Editing a minibinder against 3-hydroxyacyl-CoA dehydrogenase

The target is 3-hydroxyacyl-CoA dehydrogenase from Microbacteriaceae.

Target sequence: MPDPRPLVTNLARCVIEILAGARDIEQIARWVSDEVYRHLLKRCVLATRARSARSASAPRPTFSVGAVRLTEPDAGVVEAVVVMHGRARSRAVAIRLEAMGARWRATAIHVL

Starting binder: MSELDKLYEELKSLKESGFDSDEKIDKLSDILIAVTAFAKISESKKVKQYMSIFNYMIDNFGDEFEKVLKILKNNNPKLFEAFLKIFNALKKKQ

Structure prediction before any mutation:
Amino acid sequence: MPDPRPLVTNLARCVIEILAGARDIEQIARWVSDEVYRHLLKRCVLATRARSARSASAPRPTFSVGAVRLTEPDAGVVEAVVVMHGRARSRAVAIRLEAMGARWRATAIHVL
Amino acid sequence: MSELDKLYEELKSLKESGFDSDEKIDKLSDILIAVTAFAKISESKKVKQYMSIFNYMIDNFGDEFEKVLKILKNNNPKLFEAFLKIFNALKKKQ
């Protein structure tokens, strides 16, 4: 199995950018389950509507990656937390990966 | 050693450190964020480990931990709400 650490780090960065309207969800579609994809898409639509109500363009997120913590609670399962440091606050992206053949696929993503 | 065991050891090391209150608050905030996020995706597994970490923060960092919670409530209310929901749910399971 490939190292899950680069994947969860990249997914976390991408998800933050997607929700901010700065990245296309299709760029991560192959790495997430259909359920996660639909959940993120719904959140993107809601975020876009909120920005439109303020007549705002998509903000450019400025985050640095902090701690990346992983555990394997079961065979073929990774639970990961990526801490993201922004100007105003730190956020956490919690990711569950499940093995799918020789690849990882995210079956849960929570932005906190 | 599991990641939760490592986080618990980080708390013990922080308690024994020579860091000032502001630095302890910063590090405690990062630990709280991480533990809360893990609890969110673990579907209530490892209740004892999560409660041990939360109780250690409460029992050993009292004033610093209360300040961390106040800062979190003001600066990241979504994460604060997640902490409260998880903590209360875990207490019910004990």
């Amino acid at each position: 199995m490939p190292d899950p650490r680069p994947l969860v780090t990249n997914l976390a960065r991408c998800v933050i950018e997607i929700l901010a309207g700065a990245r296309d969800i299709e760029q991560i579609a192959r790495w997430v389950s259909d359920e996660v994809y639909r959940h993120l898409l719904k959140r993107c639509v809601l975020a876009t509507r909120a920005r439109s109500a303020r007549s705002a363009s998509a903000p450019r997120p400025t985050f640095s990656v902090g701690a990346v913590r992983l555990t394997e609670p079961d065979a073929g399962v990774v639970e990961a937390v990526v801490v993201m440091h922004g100007r105003a606050r730190s956020r956490a992206v919690a990711i569950r990966l499940e093995a799918m053949g020789a690849r990882w696929r995210a079956t849960a993503i929570h932005v906190l | 050693m599991s990641e939760l065991d490592k986080l618990y050891e980080e708390l013990k090391s922080l308690k024994e450190s020579g860091f000032d209150s502001d630095e302890k608050i910063d590090k405690l905030s990062d630990i709280l964020i991480a533990v809360t996020a893990f609890a969110k995706i673990s579907e209530s597994k490892k209740v004892k480990q999560y409660m041990s970490i939360f109780n250690y923060m409460i029992d050993n960092f009292g004033d610093e931990f209360e300040k961390v919670l106040k800062i979190l409530k003001n600066n990241n209310p979504k994460l604060f709400e997640a902490f409260l929901k998880i903590f209360n749910a875990l207490k019910k399971k004990q």

All structures and outcomes here come from computational predictions, and none reflects a measured affinity.

Trial 1. The edit is p.Ile33Met, in the binder's second helix, where isoleucine only grazes target Val83, Ser90 and Ala92. The result is a far better predicted binder and becomes the parent sequence. Met33 settles against Val83, Ser90 and Arg91, while binder Asp30 gains hydrogen bonds to target His85 and the Ala67 backbone. A longer, unbranched side chain probably reaches a surface that isoleucine cannot fit closely.

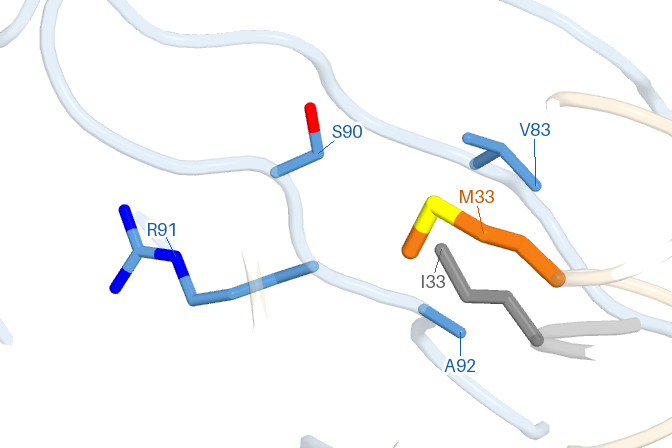
p.Ile33Met near target Val83, Ser90, Arg91 and Ala92, with the old side chain gray, the new one orange and target residues blue. The close-ups each come from a single predicted structure, whose polar contacts are dashed; the discussion ignores those that don't recur across predictions.

Trial 2. This trial pairs p.Glu3Asp in the first helix with p.Asp30Val in the second. Glu3 forms a salt bridge with target Arg69 and touches Thr71; Asp30 lies against Gly66 and Ala67 and makes the hydrogen bonds just described. The pair comes out behind in the prediction and is dropped. The shorter Asp3 keeps only Thr71, and Val30, whose side chain cannot hydrogen-bond, just brushes Arg69 and Val83. Either loss of polar contact could be responsible.

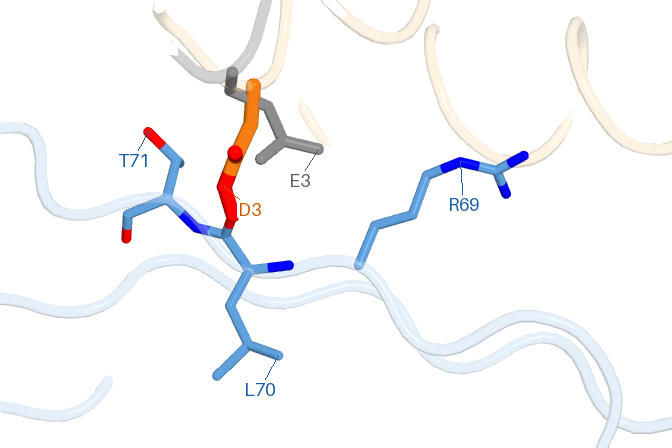
p.Glu3Asp beside target Arg69, Leu70 and Thr71.

Trial 3. Next are p.Ala34Val in the second helix, where alanine touches target Arg69, and p.Leu79Asn in the fifth, where leucine rests on target Leu112. The predicted effect is positive, and both enter the parent sequence. Val34 meets target Val81 and Asn79 stays against Leu112, although binder Asp30 loses its hydrogen bonds. The valine-to-valine contact is a plausible hydrophobic gain, but this trial cannot divide the credit.

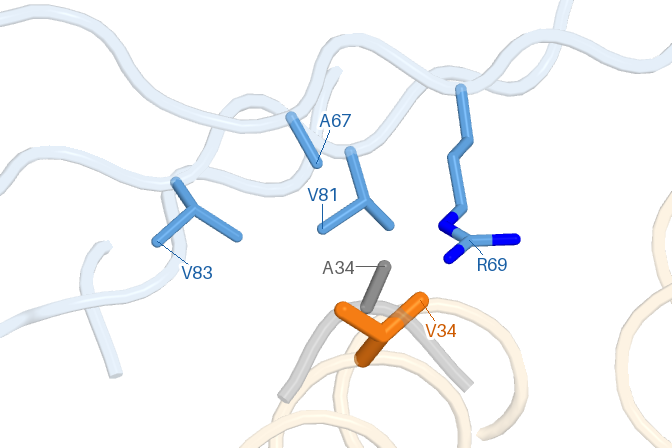
p.Ala34Val with target Ala67, Arg69, Val81 and Val83.

Trial 4. Here p.Glu10Gln changes a first-helix salt bridge partner of target Arg69, and p.Asn79Tyr changes a neighbour of target Leu112. The design is predicted to bind much worse, so neither is kept. Gln10 still hydrogen-bonds to Arg69 but has no charge. Tyr79 still touches Leu112, yet binder Lys40 loses that residue and binder Asn76 loses its hydrogen bond to the target Ser90 backbone. Lost charge, added bulk or both may be at fault.

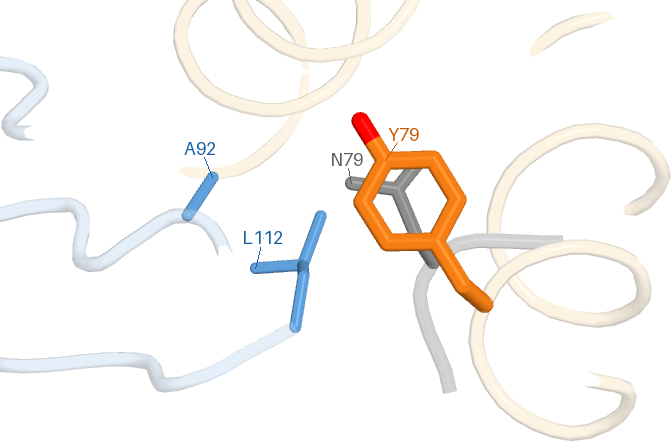
p.Asn79Tyr near target Ala92 and Leu112.

Trial 5. The edit p.Leu7Met replaces a first-helix leucine lying against target Arg69. The prediction is essentially unchanged, and leucine stays. Met7 makes the same contact, suggesting that either hydrophobic side chain can cover the aliphatic part of the arginine.

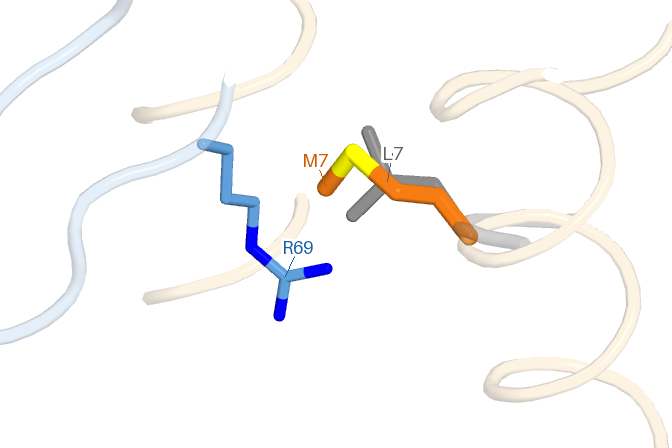
p.Leu7Met next to target Arg69.

Trial 6. The edits are p.Phe38Trp and p.Lys45Arg. Phe38, in the second helix, covers target Arg69, Thr71, Ala80 and Val81; Lys45, in a loop, pairs with target Asp74 and sits near the like-charged Arg96. Together they are expected to hurt and are discarded. Trp38 adds Leu70 and Glu79 but loses Ala80, while Arg45 switches its salt bridge to Glu79 and remains near Arg96. The larger ring may fit awkwardly, though the contacts do not clearly explain the decline.

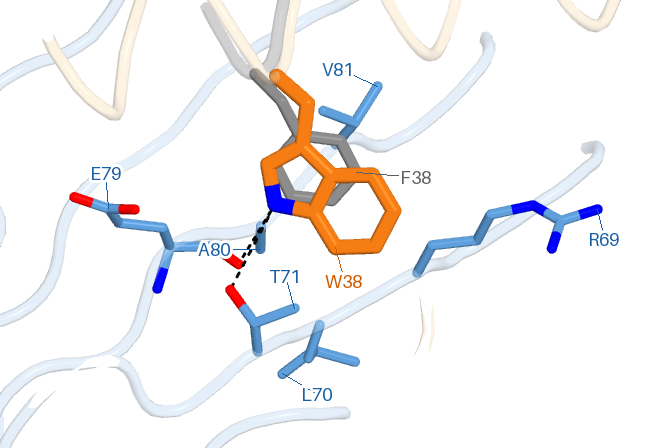
p.Phe38Trp over target Arg69, Thr71, Glu79 and Val81.

Trial 7. With p.Met33Ile and p.Asn79Leu, two positions return to their starting residues. Met33 has been lying against target Ser90, Arg91 and Ala92, and Asn79 against Leu112. This is a poorer predicted binder, and the parent sequence stands. Ile33 again makes only glancing contact, Leu79 keeps Leu112, and binder Val34 shifts from target Val81 to Arg69. Given trial 1, losing methionine is a likely cause, though Leu79 may contribute.

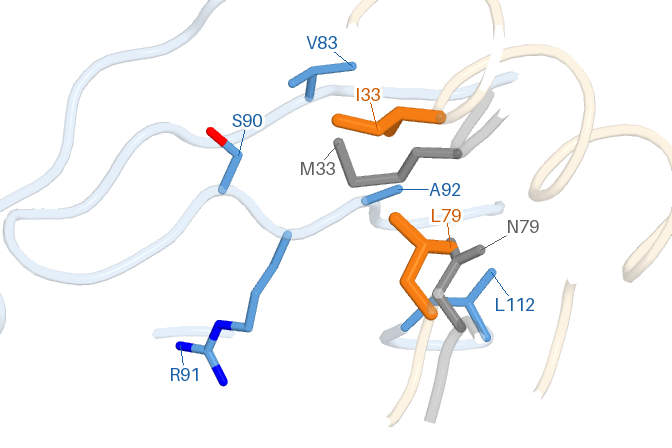
p.Met33Ile and p.Asn79Leu with target Val83, Ser90, Arg91, Ala92 and Leu112.

Trial 8. This trial combines p.Leu7Ala with p.Lys78Gly. Leu7 touches target Arg69, and Lys78, in the fifth helix, touches target Leu112 and Arg43 despite sharing the latter's charge. The predicted effect is negative, so both are left out. Ala7 has no lasting contact, and Gly78 hardly reaches Leu112. Lost packing probably outweighs any relief from charge repulsion, and glycine may also weaken the helix.

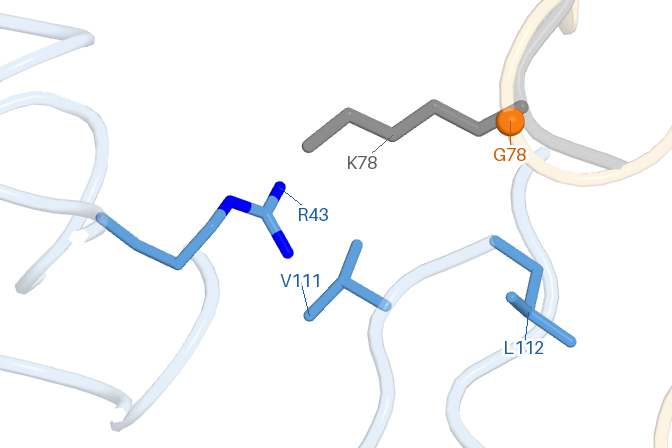
p.Lys78Gly near target Arg43, Val111 and Leu112.

Trial 9. In the second helix, p.Lys40Val replaces a lysine resting on target His110 and Leu112. It comes out level in the prediction and is not adopted. Val40 touches the same residues, which suggests that this contact depends on carbon packing more than on positive charge.

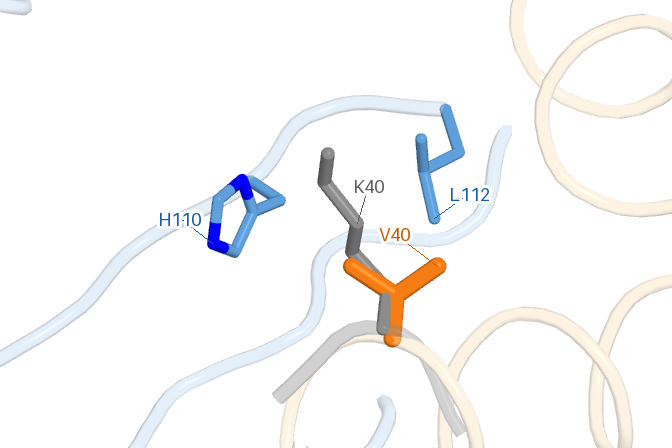
p.Lys40Val beside target His110 and Leu112.

Trial 10. Now p.Asn79Tyr is tried alone, replacing the asparagine against target Leu112. It comes out far behind in the prediction, and asparagine stays. Tyr79 retains Leu112, but binder Asn76 again loses its hydrogen bond to target Ser90, and binder Lys78 leaves target Arg43. The ring probably displaces this part of the binder. Tyrosine alone could therefore account for trial 4, leaving the effect of Gln10 unknown.

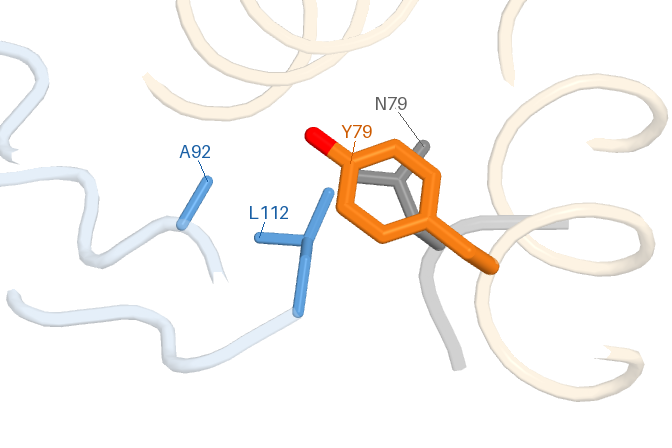
p.Asn79Tyr with target Ala92 and Leu112.

Trial 11. The edits are p.Glu3Asn and p.Asn79Arg. Glu3 touches target Thr71 and forms a salt bridge with Arg69, while Asn79 touches Leu112. The result is a much poorer predicted binder and is set aside. Asn3 trades its contacts for a hydrogen bond to the target Leu70 backbone. Arg79 leaves Leu112 and bonds to the Ser90 backbone, which binder Asn76 releases. The lost salt bridge and another large residue at position 79 are both plausible causes.

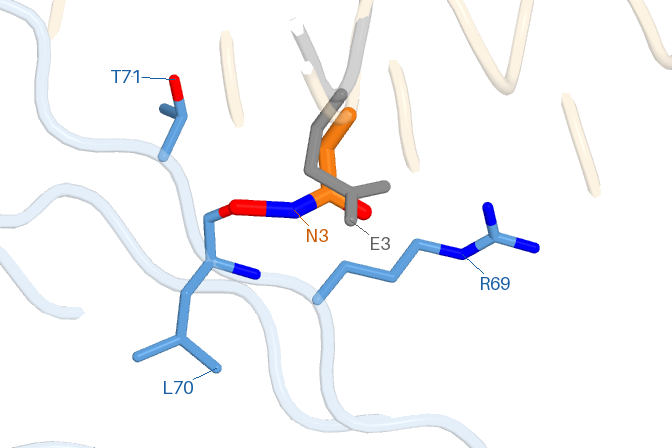
p.Glu3Asn near target Arg69, Leu70 and Thr71.

Trial 12. The edit p.Phe38Met removes the ring covering target Arg69, Thr71, Ala80 and Val81. The design is predicted to bind about as well, and the parent sequence keeps phenylalanine. Met38 touches only Val81, so the ring's wider footprint appears to be dispensable.

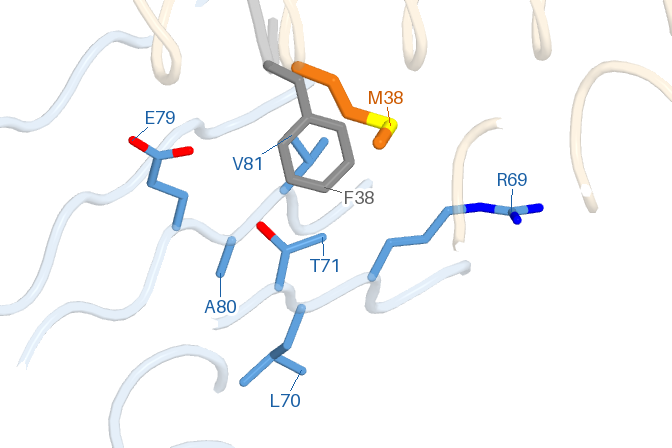
p.Phe38Met with target Arg69, Thr71, Ala80 and Val81.

Trial 13. In the second helix, p.Asp30Glu lengthens a residue that currently has no steady target contact. The edit is expected to help and joins the parent sequence. Glu30 reaches target Val83. Since the charge is unchanged, the gain probably comes from the extra methylene allowing it to pack there.

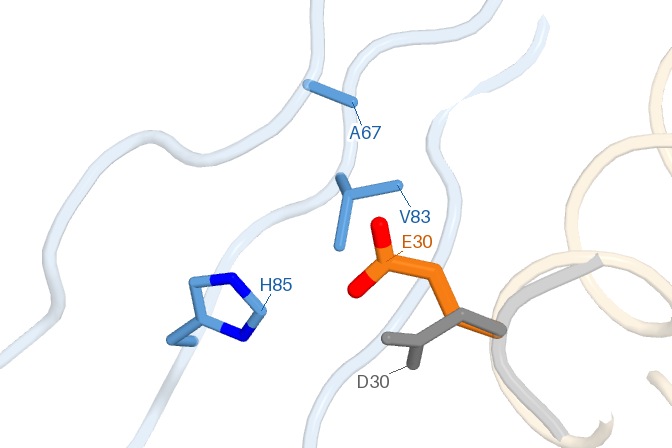
p.Asp30Glu near target Ala67, Val83 and His85.

Trial 14. The edit p.Leu7Met is tried on the updated parent sequence, where Leu7 still lies against target Arg69. The predicted effect is again neutral, and leucine is retained. Met7 keeps Arg69 and binder Met33 adds target Val83, as in trial 5, with no evident benefit.

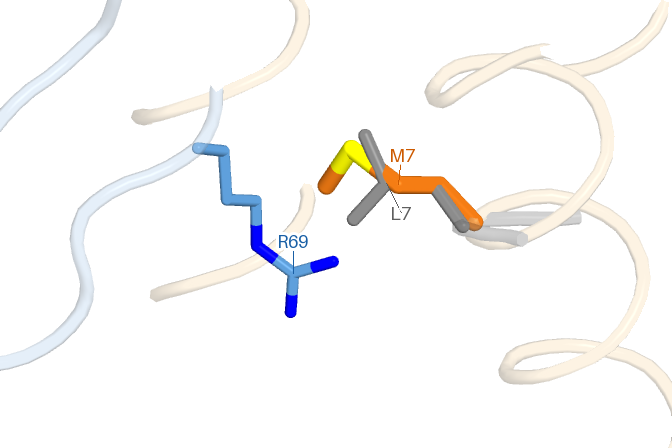
p.Leu7Met against target Arg69.

Trial 15. With p.Met33Phe, a ring replaces the methionine against target Ser90, Arg91 and Ala92. The design is predicted to bind far worse, so methionine stays. Phe33 touches the same residues, but binder Glu30 loses target Val83. Together with the isoleucine results, this suggests that the site needs a slender, flexible side chain, and that hydrophobicity alone is insufficient.

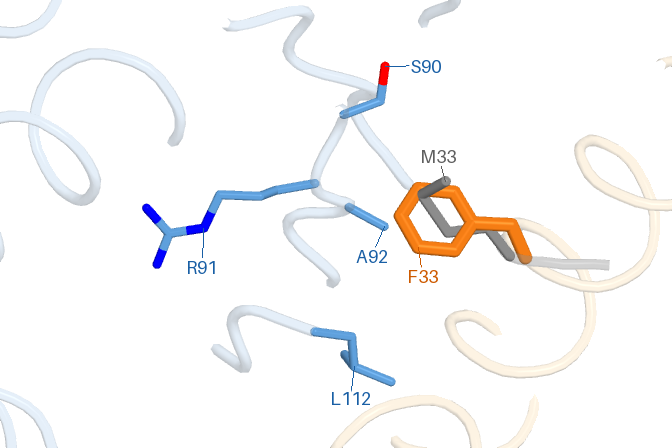
p.Met33Phe with target Ser90, Arg91, Ala92 and Leu112.

Trial 16. This trial joins p.Glu10Ile and p.Phe38Leu. Glu10 forms a salt bridge with target Arg69, and Phe38 spans Arg69, Thr71, Glu79, Ala80 and Val81. The predicted effect is strongly negative, and neither is carried forward. Ile10 makes no stable contact, Leu38 keeps only Val81, and binder Leu7 and Glu30 lose their partners. Met38 had the same reduced footprint without a penalty, so suspicion falls on the lost salt bridge or leucine's branched shape.

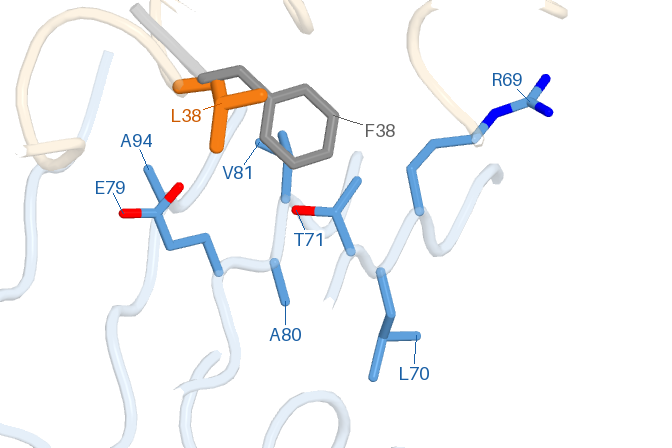
p.Phe38Leu near target Arg69, Thr71, Glu79, Ala80 and Val81.

Trial 17. The edit p.Gln49Lys falls in the third helix, where glutamine has no steady contact with the target. The prediction hardly moves, and glutamine stays. Lys49 finds no partner either, as expected for a position away from the interface.

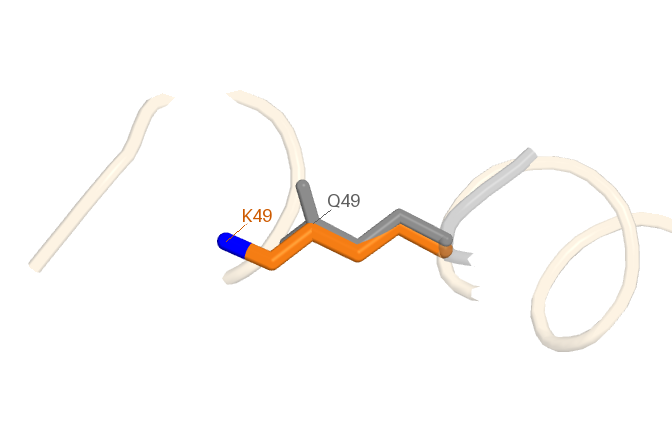
p.Gln49Lys, with no target residue close enough to be drawn.

The best design overall comes from trial 13 and carries p.Asp30Glu, p.Ile33Met, p.Ala34Val and p.Leu79Asn. It is a far better predicted binder than the start, and its interface is modelled with confidence.

Final binder: MSELDKLYEELKSLKESGFDSDEKIDKLSEILMVVTAFAKISESKKVKQYMSIFNYMIDNFGDEFEKVLKILKNNNPKNFEAFLKIFNALKKKQ

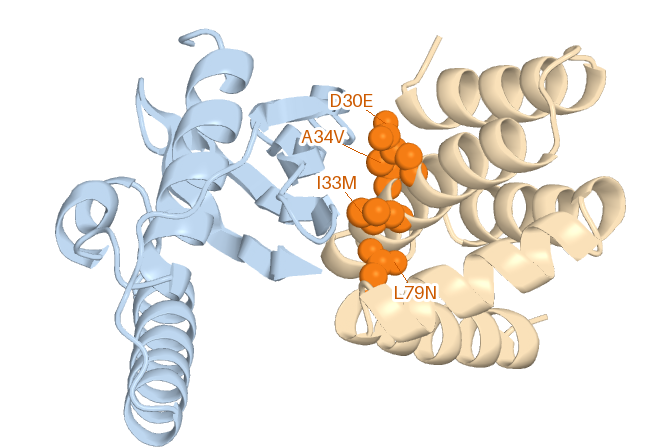
The final complex, with the target pale blue, the binder pale orange and side chains that differ from the start as orange spheres.

The predictions favor a second helix that fits closely against the target's strands. Flexible Met33 on target Ser90, Arg91 and Ala92 is the clearest preference, followed by Glu30, which is long enough to reach Val83. Binder Val34, Ala37 and Phe38 cover target Val81, with methionine tolerated at 38 and Val34's benefit seen only alongside Asn79. Binder Ile41 extends the packing to target Ala94 and Ile95, and binder Glu43 pairs with target Arg96, though neither was varied.

Around target Arg69, the predictions favor keeping binder Glu3 and Glu10 for salt bridges, although neither was edited alone, and leucine or methionine at position 7. Target Leu112 accepts lysine or valine at binder position 40, along with Lys78 and a compact Asn79 that preserves binder Asn76's hydrogen bond to the target Ser90 backbone.

The clearest things to avoid are isoleucine or phenylalanine at binder position 33 and tyrosine at 79. Evidence from paired edits also cautions against Val30, tryptophan or leucine at 38, Arg45, Arg79, and trimming the side chains at 7 and 78.